The target is a Gp49 family protein from Bilophila, or possibly one domain of it. The binding site is mostly helical, with a short stretch of strand and some loops alongside. The binder is a 114-residue nanobody, numbered straight along its chain rather than by an antibody scheme.

Target sequence: MSDLKTYIGVKRIQAEPQERNGKPGYRVIYGPDGYESWSPKDVFEAAYLPISRPDRLMVDDINDFINASDVHVEKRGEKSTLVEIEFPTGWKDYEVSSCVDPANYDEELGKQYALANIASRLWKTLGFVLQWADHGLKTT

Starting nanobody: QVQLVESGGGLVQAGGSLRLSCAASGSDISKYHMGWYRQAPGKQRELVAAISTKGKTLYADSVKGRFTLSRDNAKNTVYLQMNSLKPEDTAVYYCNVLLNFGYWGQGTQVTVSS

Structure prediction before any mutation:
């Protein structure tokens, strides 16, 4: 009888680029025990992004995450800017900015306004992930 | 290093008005898009108004028609005129360069009573 159950988890690791057998990849270090593995480049980069500090998110981390995302900007009507962002995970977020008077429409300001709101939510989302990766789950 | 000082907050009855000021020093803000954010207890900081280097403005839906953002580049200052205030506008208000999450001033408290 199968007893398989589905679990998810997150990890914070350290790694550096390293070739092995002529193939690009990463030397990966887990936890304080120093357990090592090697990962092919494409496998590693599908699973990990760098953060600038080991214990907290910085402005550059948020900006790097946004810069790694696909951003689409569209004028809607006479006074609105719709921003769609697809993060590297494939998750999408949306934001609309609108001016009161159409004469105030400015696509670049509208884009930056919308991205500011997206970035604020992303701080919370990635902060949650980092807390889990760094401290795990509480035990009862 | 840019330093931003918010002022003009206070206690006001619903329907009232306040004018917030954001005085900058250490850098010329005329070349930056500026924003006003607010944070109520237990809530995330939210962007409520932004003004471009050319004076174009955008507002959150919750404050449209009630808040007016302006800038005086000669005084290195931005202003937020808040009219028709509601209890839901109660928060600490902060100004900043748009997308500059690495610095926040002390903010200025706005409290709107019913």
């Amino acid at each position: 009888m199968s007893d398989l159950k589905t679990y998810i988890g997150v990890k914070r690791i350290q790694a550096e680029p390293q070739e092995r057998n002529g193939k690009p990849g990463y030397r990966v270090i887990y936890g304080p025990d120093g357990y090592e593995s090697w990962s092919p480049k494409d496998v590693f980069e599908a699973a990990y992004l760098p953060i600038s500090r080991p214990d907290r998110l910085m402005v550059d981390d948020i900006n790097d995450f946004i810069n790694a995302s696909d951003v689409h900007v569209e004028k809607r009507g006479e006074k609105s800017t719709l921003v769609e962002i697809e993060f590297p995970t494939g998750w999408k977020d949306y934001e609309v900015s609108s001016c009161v008077d159409p004469a105030n429409y400015d696509e670049e300001l509208g884009k930056q306004y919308a991205l500011a709101n997206i970035a604020s939510r992303l701080w919370k989302t990635l902060g949650f992930v980092l807390q889990w990766a760094d401290h795990g789950l509480k035990t009862t | 290093q840019v330093q931003l000082v918010e002022s003009g907050g206070g206690l006001v009855q619903a329907g009232g008005s306040l004018r917030l000021s954001c005085a900058a020093s250490g850098s010329d803000i005329s070349k930056y898009h500026m924003g006003w954010y607010r944070q109520a207890p237990g809530k995330q900081r939210e962007l409520v108004a932004a003004i471009s280097t050319k004076g174009k403005t955008l507002y959150a839906d919750s404050v449209k028609g009630r808040f007016t953002l302006s800038r005086d580049n000669a005084k290195n200052t931005v202003y937020l005129q808040m009219n028709s205030l509601k209890p839901e506008d109660t928060a600490v208000y902060y100004c900043n360069v748009l997308l500059n999450f690495g610095y926040w001033g002390q903010g200025t408290q706005v409290t709107v009573s019913s």

Every structure and outcome here is computed, with each mutation's effect inferred from a predicted interface rather than measured.

At the start, the nanobody's L47, A50 and L58 gather around target Y113, while its H33, S52 and L58 meet target L109. In CDR3, L98, L99 and F101 lie along the target helix from Q112 to W123.

## Step 1: a trio in CDR2

S52G + K56R + L58E reduces predicted binding relative to the starting design. Binder L58 normally rests against target S98, C99, L109 and Y113, and glutamate would bring a charge into that largely nonpolar patch. That is a plausible cost, but the variant's pose is too uncertain to separate the mutations.

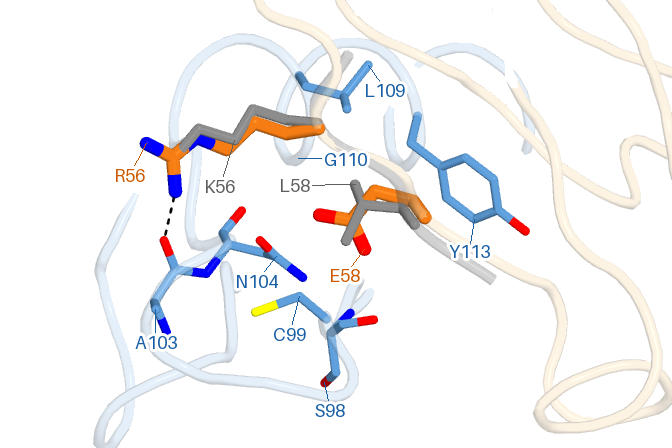
K56R and L58E near target N104, L109 and Y113, with old side chains gray, new ones orange and target residues blue. Only one of the repeated predictions is pictured each time, with dashes for its possible hydrogen bonds; the discussion ignores those that don't recur across predictions.

## Step 2: CDR2 and position 99

I51M + T57G + L58N + L99W underperforms the start in silico, with no reliable placement on the target. Binder I51 and T57 only graze the surface. The bigger changes are probably a polar asparagine replacing L58 and a bulky tryptophan where L99 meets target L115 and A116.

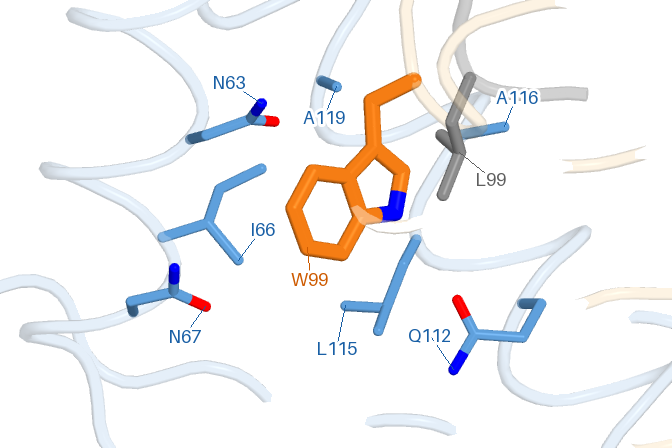
L99W with target Q112, L115, A116 and A119.

## Step 3: positions 52 and 59

With S52T + Y59G, predicted binding falls and the pose becomes uncertain. Binder S52 sits against target L109, where threonine's extra methyl may not fit. The binder's Y59 only brushes target S98 and Y113, so glycine removes little direct contact.

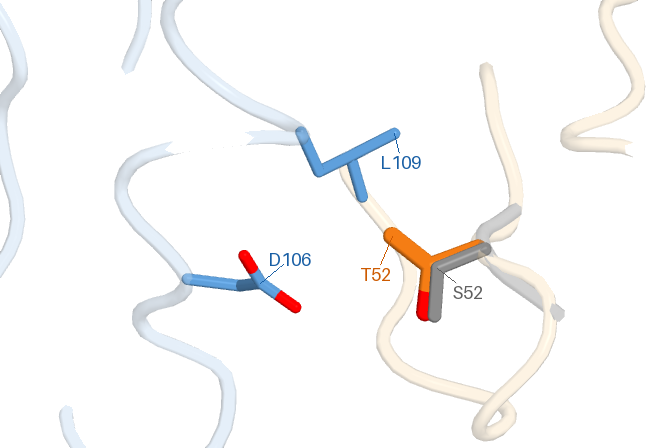
S52T beside target D106 and L109, with the variant laid onto the earlier pose.

## Step 4: beside target L109

H33Y + S52K also underperforms the start in silico. Both binder positions touch target L109, and H33 reaches Q112 too. Enlarging them together could crowd this spot, though the model offers no dependable structure to check.

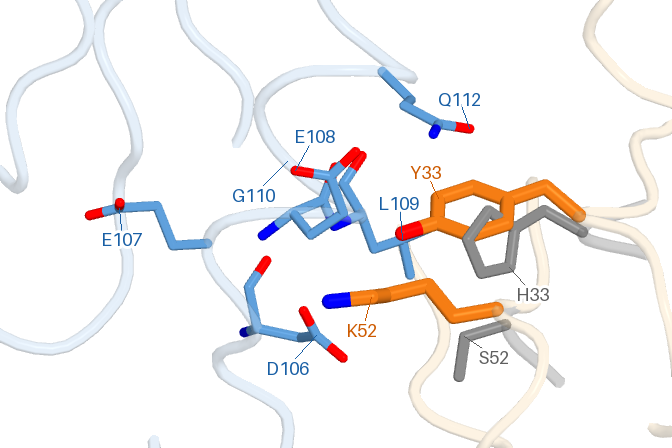
H33Y and S52K near target E108, L109 and Q112, overlaid on the earlier pose.

## Step 5: along CDR3

Predicted binding drops with L98F + L99I + G102D. The binder's leucines lie against target Q112, L115 and A116, and their replacements stay hydrophobic but change shape. Aspartate adds a charge near target V59. With the pose unresolved, any of these could be responsible.

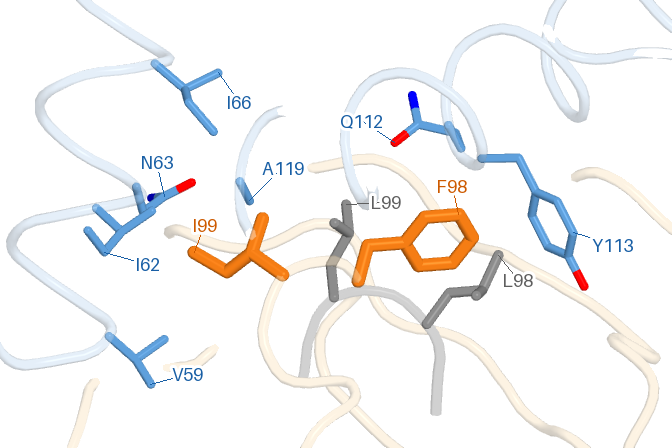
L98F and L99I with target N63, Q112, Y113 and A119.

## Step 6: positions 50 and 56

A50F + K56Q lowers predicted binding and leaves the docking in doubt. Binder A50 sits against target Y113, perhaps with no room for a ring. The binder's K56 hydrogen-bonds to the backbone of target A103 and lies against N104 and D106, so glutamine gives up a positive charge beside an acidic residue.

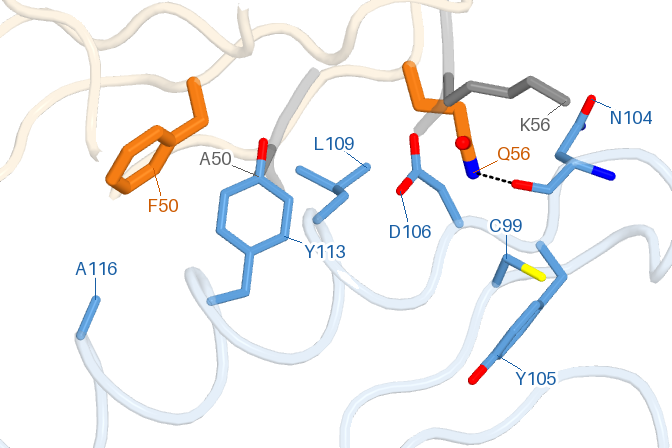
A50F and K56Q with target N104, D106 and Y113.

## Step 7: positions 100 to 102

N100Y + F101Y + G102M improves predicted binding and becomes the running best. Binder N100 had no consistent contact, whereas Y100 lies against target N63 and N67 and hydrogen-bonds to N67. Tyrosine suits such amide side chains, offering both a flat face and a hydroxyl.

There are losses too. Binder F101 rested on target A119 and W123, but Y101 only skims V59 and W123. The binder's L99 leaves target A116, and M102 finds no steady partner. Y100 looks like the source of the gain, though it is not tested alone.

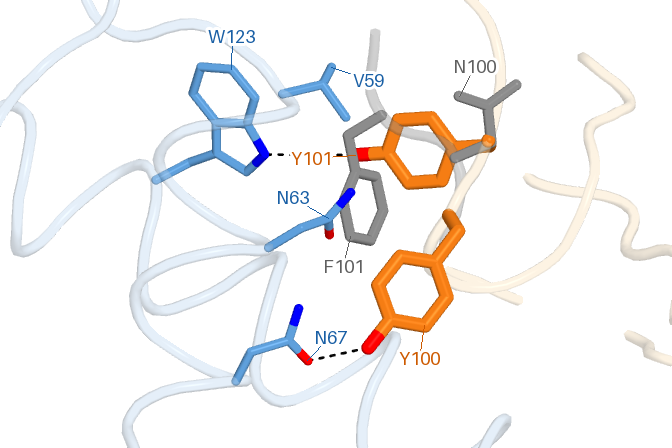
N100Y and F101Y with target V59, N63, N67 and W123, the old binder laid onto the new pose.

## Step 8: CDR2 and CDR3 together

S52I + G55E + L99I + Y101M sharply reduces predicted binding against the new running best. Isoleucine again adds bulk at binder position 52 beside target L109, and it reshapes position 99's contact with target L115. G55 and Y101 had little contact to lose. No clear pose emerges to settle the cause.

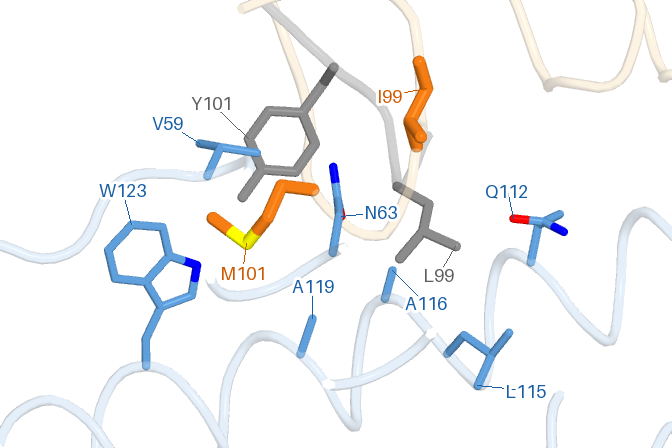
L99I and Y101M near target V59, L115 and W123.

## Step 9: positions 52, 57 and 98

S52T + T57S + L98K falls far behind the running best in silico, and its placement is unreliable. Lysine puts a charge where binder L98 lies against target Q112, while threonine may crowd target L109. T57S trims a side chain that only grazes the target.

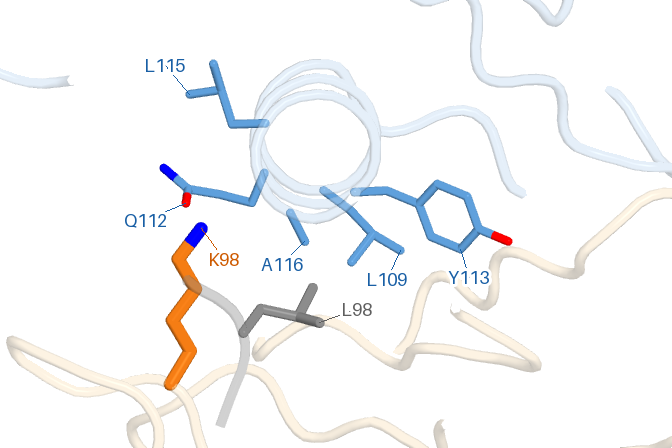
L98K near target Q112, Y113 and A116, with the variant laid onto the earlier pose.

## Step 10: positions 57, 99 and 100

For T57S + L99Y + Y100V, predicted binding is much reduced and the pose is uncertain. Valine cannot make binder Y100's hydrogen bond to target N67 and has less surface to offer N63. The larger ring at binder position 99, next to target L115, may also contribute.

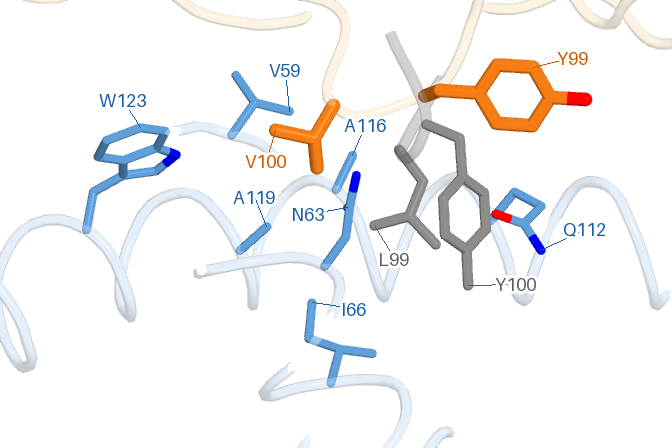
L99Y and Y100V with target N63, Q112 and A116.

## Step 11: exchanging rings

T57S + L58F + Y101L + Y103F underperforms by a wide margin in silico, with no settled pose. Phenylalanine keeps binder position 58 hydrophobic, but may fit poorly among target C99, L109 and Y113. The binder's Y101 and Y103 had only faint contacts, Y103 with target M58.

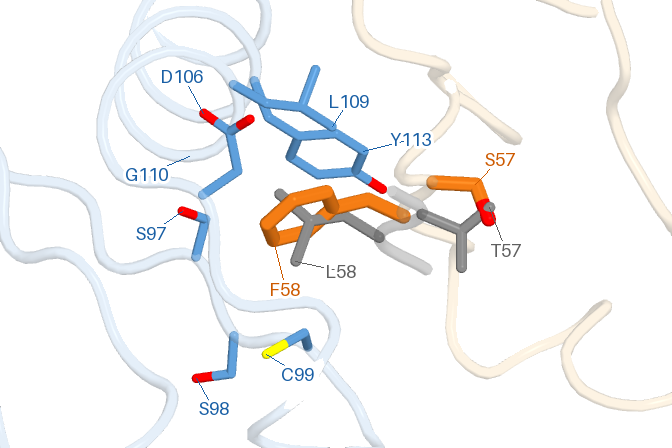
T57S and L58F with target S98, C99, L109 and Y113.

## Step 12: CDR2 and position 101

S52G + K56R + Y59G + Y101L outperforms the running best in silico and takes its place. Binder R56 stays against target N104 and D106, and hydrogen-bonds to the backbone of Y105 instead of A103. The binder's G52 eases away from target L109, and its L58 loses S98.

In CDR3, L101 settles against target V59, a natural hydrophobic pairing, and its backbone hydrogen-bonds to target N63. Binder Y103 also gains V59, and L98 gains target A116.

Each of these mutations appeared earlier in a losing combination, so a poor result need not condemn every part. The return of S52G and K56R makes L58E the likelier culprit in step 1, although the background has changed too.

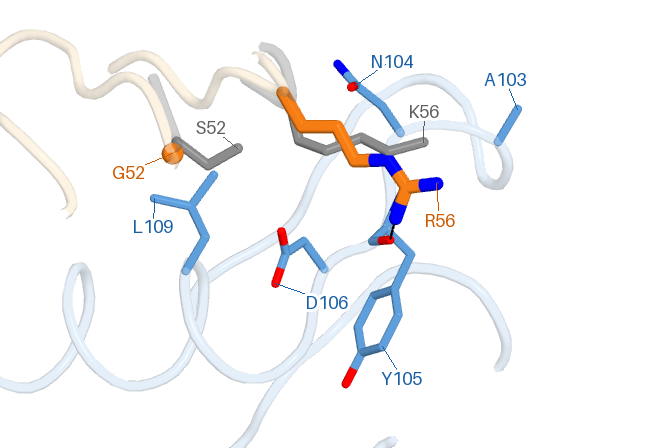
S52G and K56R with target N104, Y105, D106 and L109.

## Step 13: positions 59 and 99

G59A + L99D improves predicted binding, and both mutations are carried forward. Binder A59 brushes target Y113 just as glycine did. L99 had been lying against target Q112 and L115, while D99 only skims Q112. Binder L98 loses contact with target Y113 and A116, and Y100 loses its hydrogen bond to N67.

These contact changes do not explain the gain. Alanine might steady the CDR2 backbone, or aspartate might suit a partly exposed position.

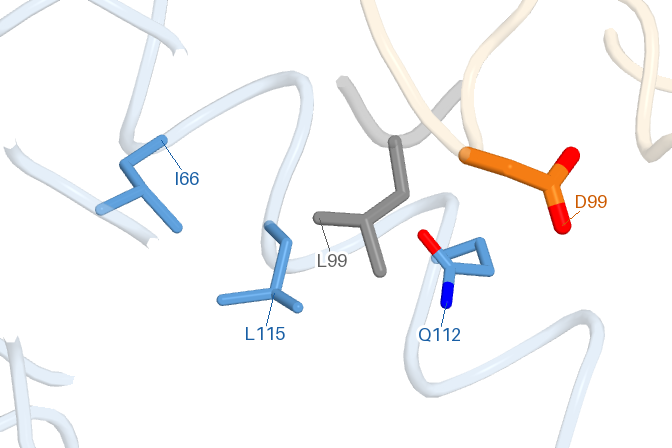
L99D with target I66, Q112 and L115.

## Step 14: positions 58, 98 and 103

L58N + L98P + Y103F cuts predicted binding steeply, leaving no trustworthy pose. Asparagine makes the binder's contact with target C99, L109 and Y113 polar, and proline constrains the backbone near target Q112. Binder Y103 by now hydrogen-bonds to target D60, which phenylalanine, lacking the hydroxyl, is unlikely to reproduce.

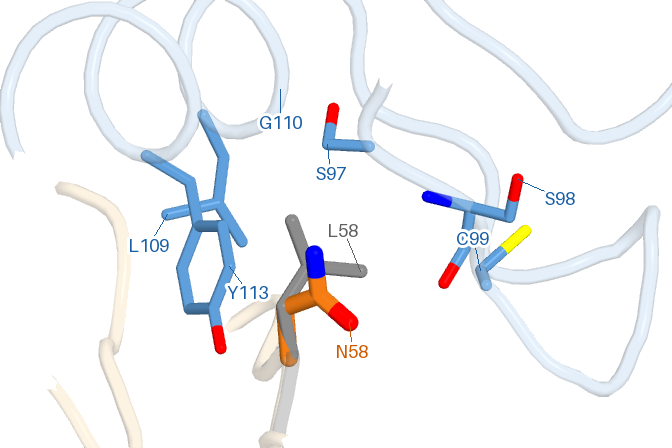
L58N near target C99, L109 and Y113, overlaid on the earlier pose.

## Step 15: positions 33, 58 and 102

H33N + L58N + M102G trails the running best badly in silico. Binder H33 spans target E108, L109 and Q112, so the asparagines probably weaken the packing around L109 from two positions at once. M102 had only a light touch on target V59. The pose is again uncertain.

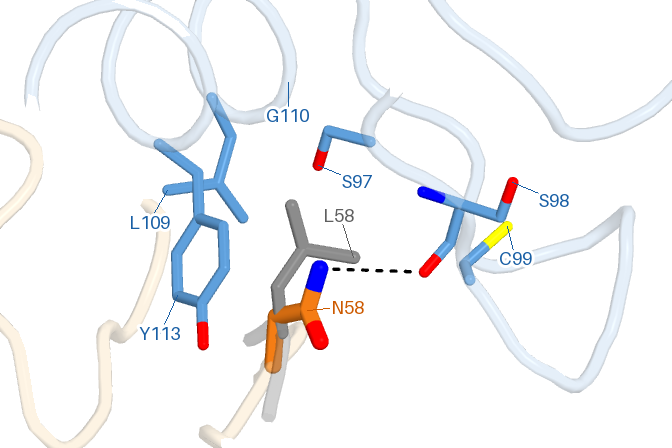
L58N with target S98, C99, L109 and Y113.

## Step 16: beside target Y113

With A50Y + L58W, predicted binding is greatly reduced and the model cannot place the binder with confidence. Both binder positions already touch target Y113, so the large rings probably overfill the space around it.

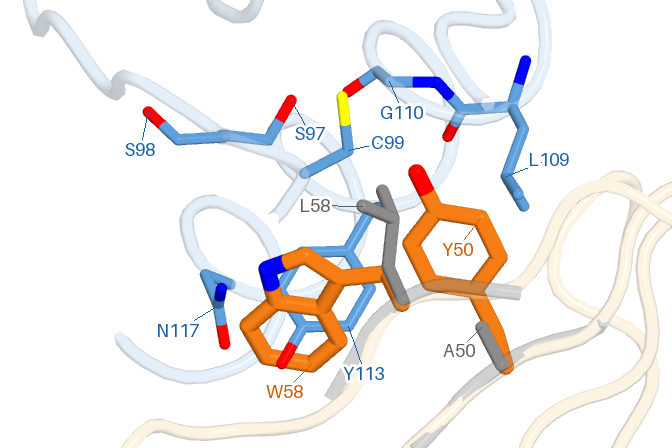
A50Y and L58W near target L109, Y113 and N117, with the variant laid onto the earlier pose.

## What this target wants

The best design overall comes from step 13. It carries S52G + K56R + Y59A + L99D + N100Y + F101L + G102M, far outperforms the start in silico and has a confidently predicted interface.

Final nanobody: QVQLVESGGGLVQAGGSLRLSCAASGSDISKYHMGWYRQAPGKQRELVAAIGTKGRTLAADSVKGRFTLSRDNAKNTVYLQMNSLKPEDTAVYYCNVLDYLMYWGQGTQVTVSS

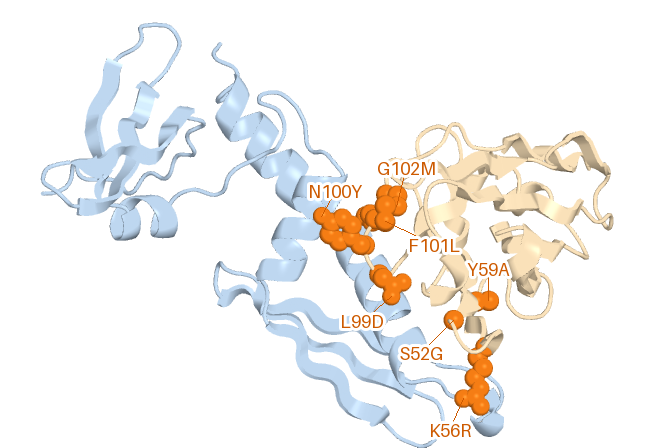
The final complex, with the target pale blue, the binder pale orange and side chains that differ from the start as orange spheres.

The predictions favor a close, mostly nonpolar fit around target L109 and Y113. That means leucine at binder position 58, small A50 and framework L47, with the backbone of A60 hydrogen-bonding to Y113. Binder H33 and L98 cover target Q112, and K64 meets target V100. Nearby, the predictions favor a very small residue at binder position 52 and a long, positive one at 56, beside target D106.

On the target helix running from V59 to N67, the favored CDR3 offers Y100 against N63, L101 against V59, and Y103 touching V59 while hydrogen-bonding to D60. Binder position 99 need not be hydrophobic.

The predictions argue against rings at binder position 50, anything larger than serine at 52, and replacing H33, L98 or especially L58, where charged, polar and aromatic substitutes all appear only in losing designs. Because the mutations always came in groups, these preferences are inferences from combinations.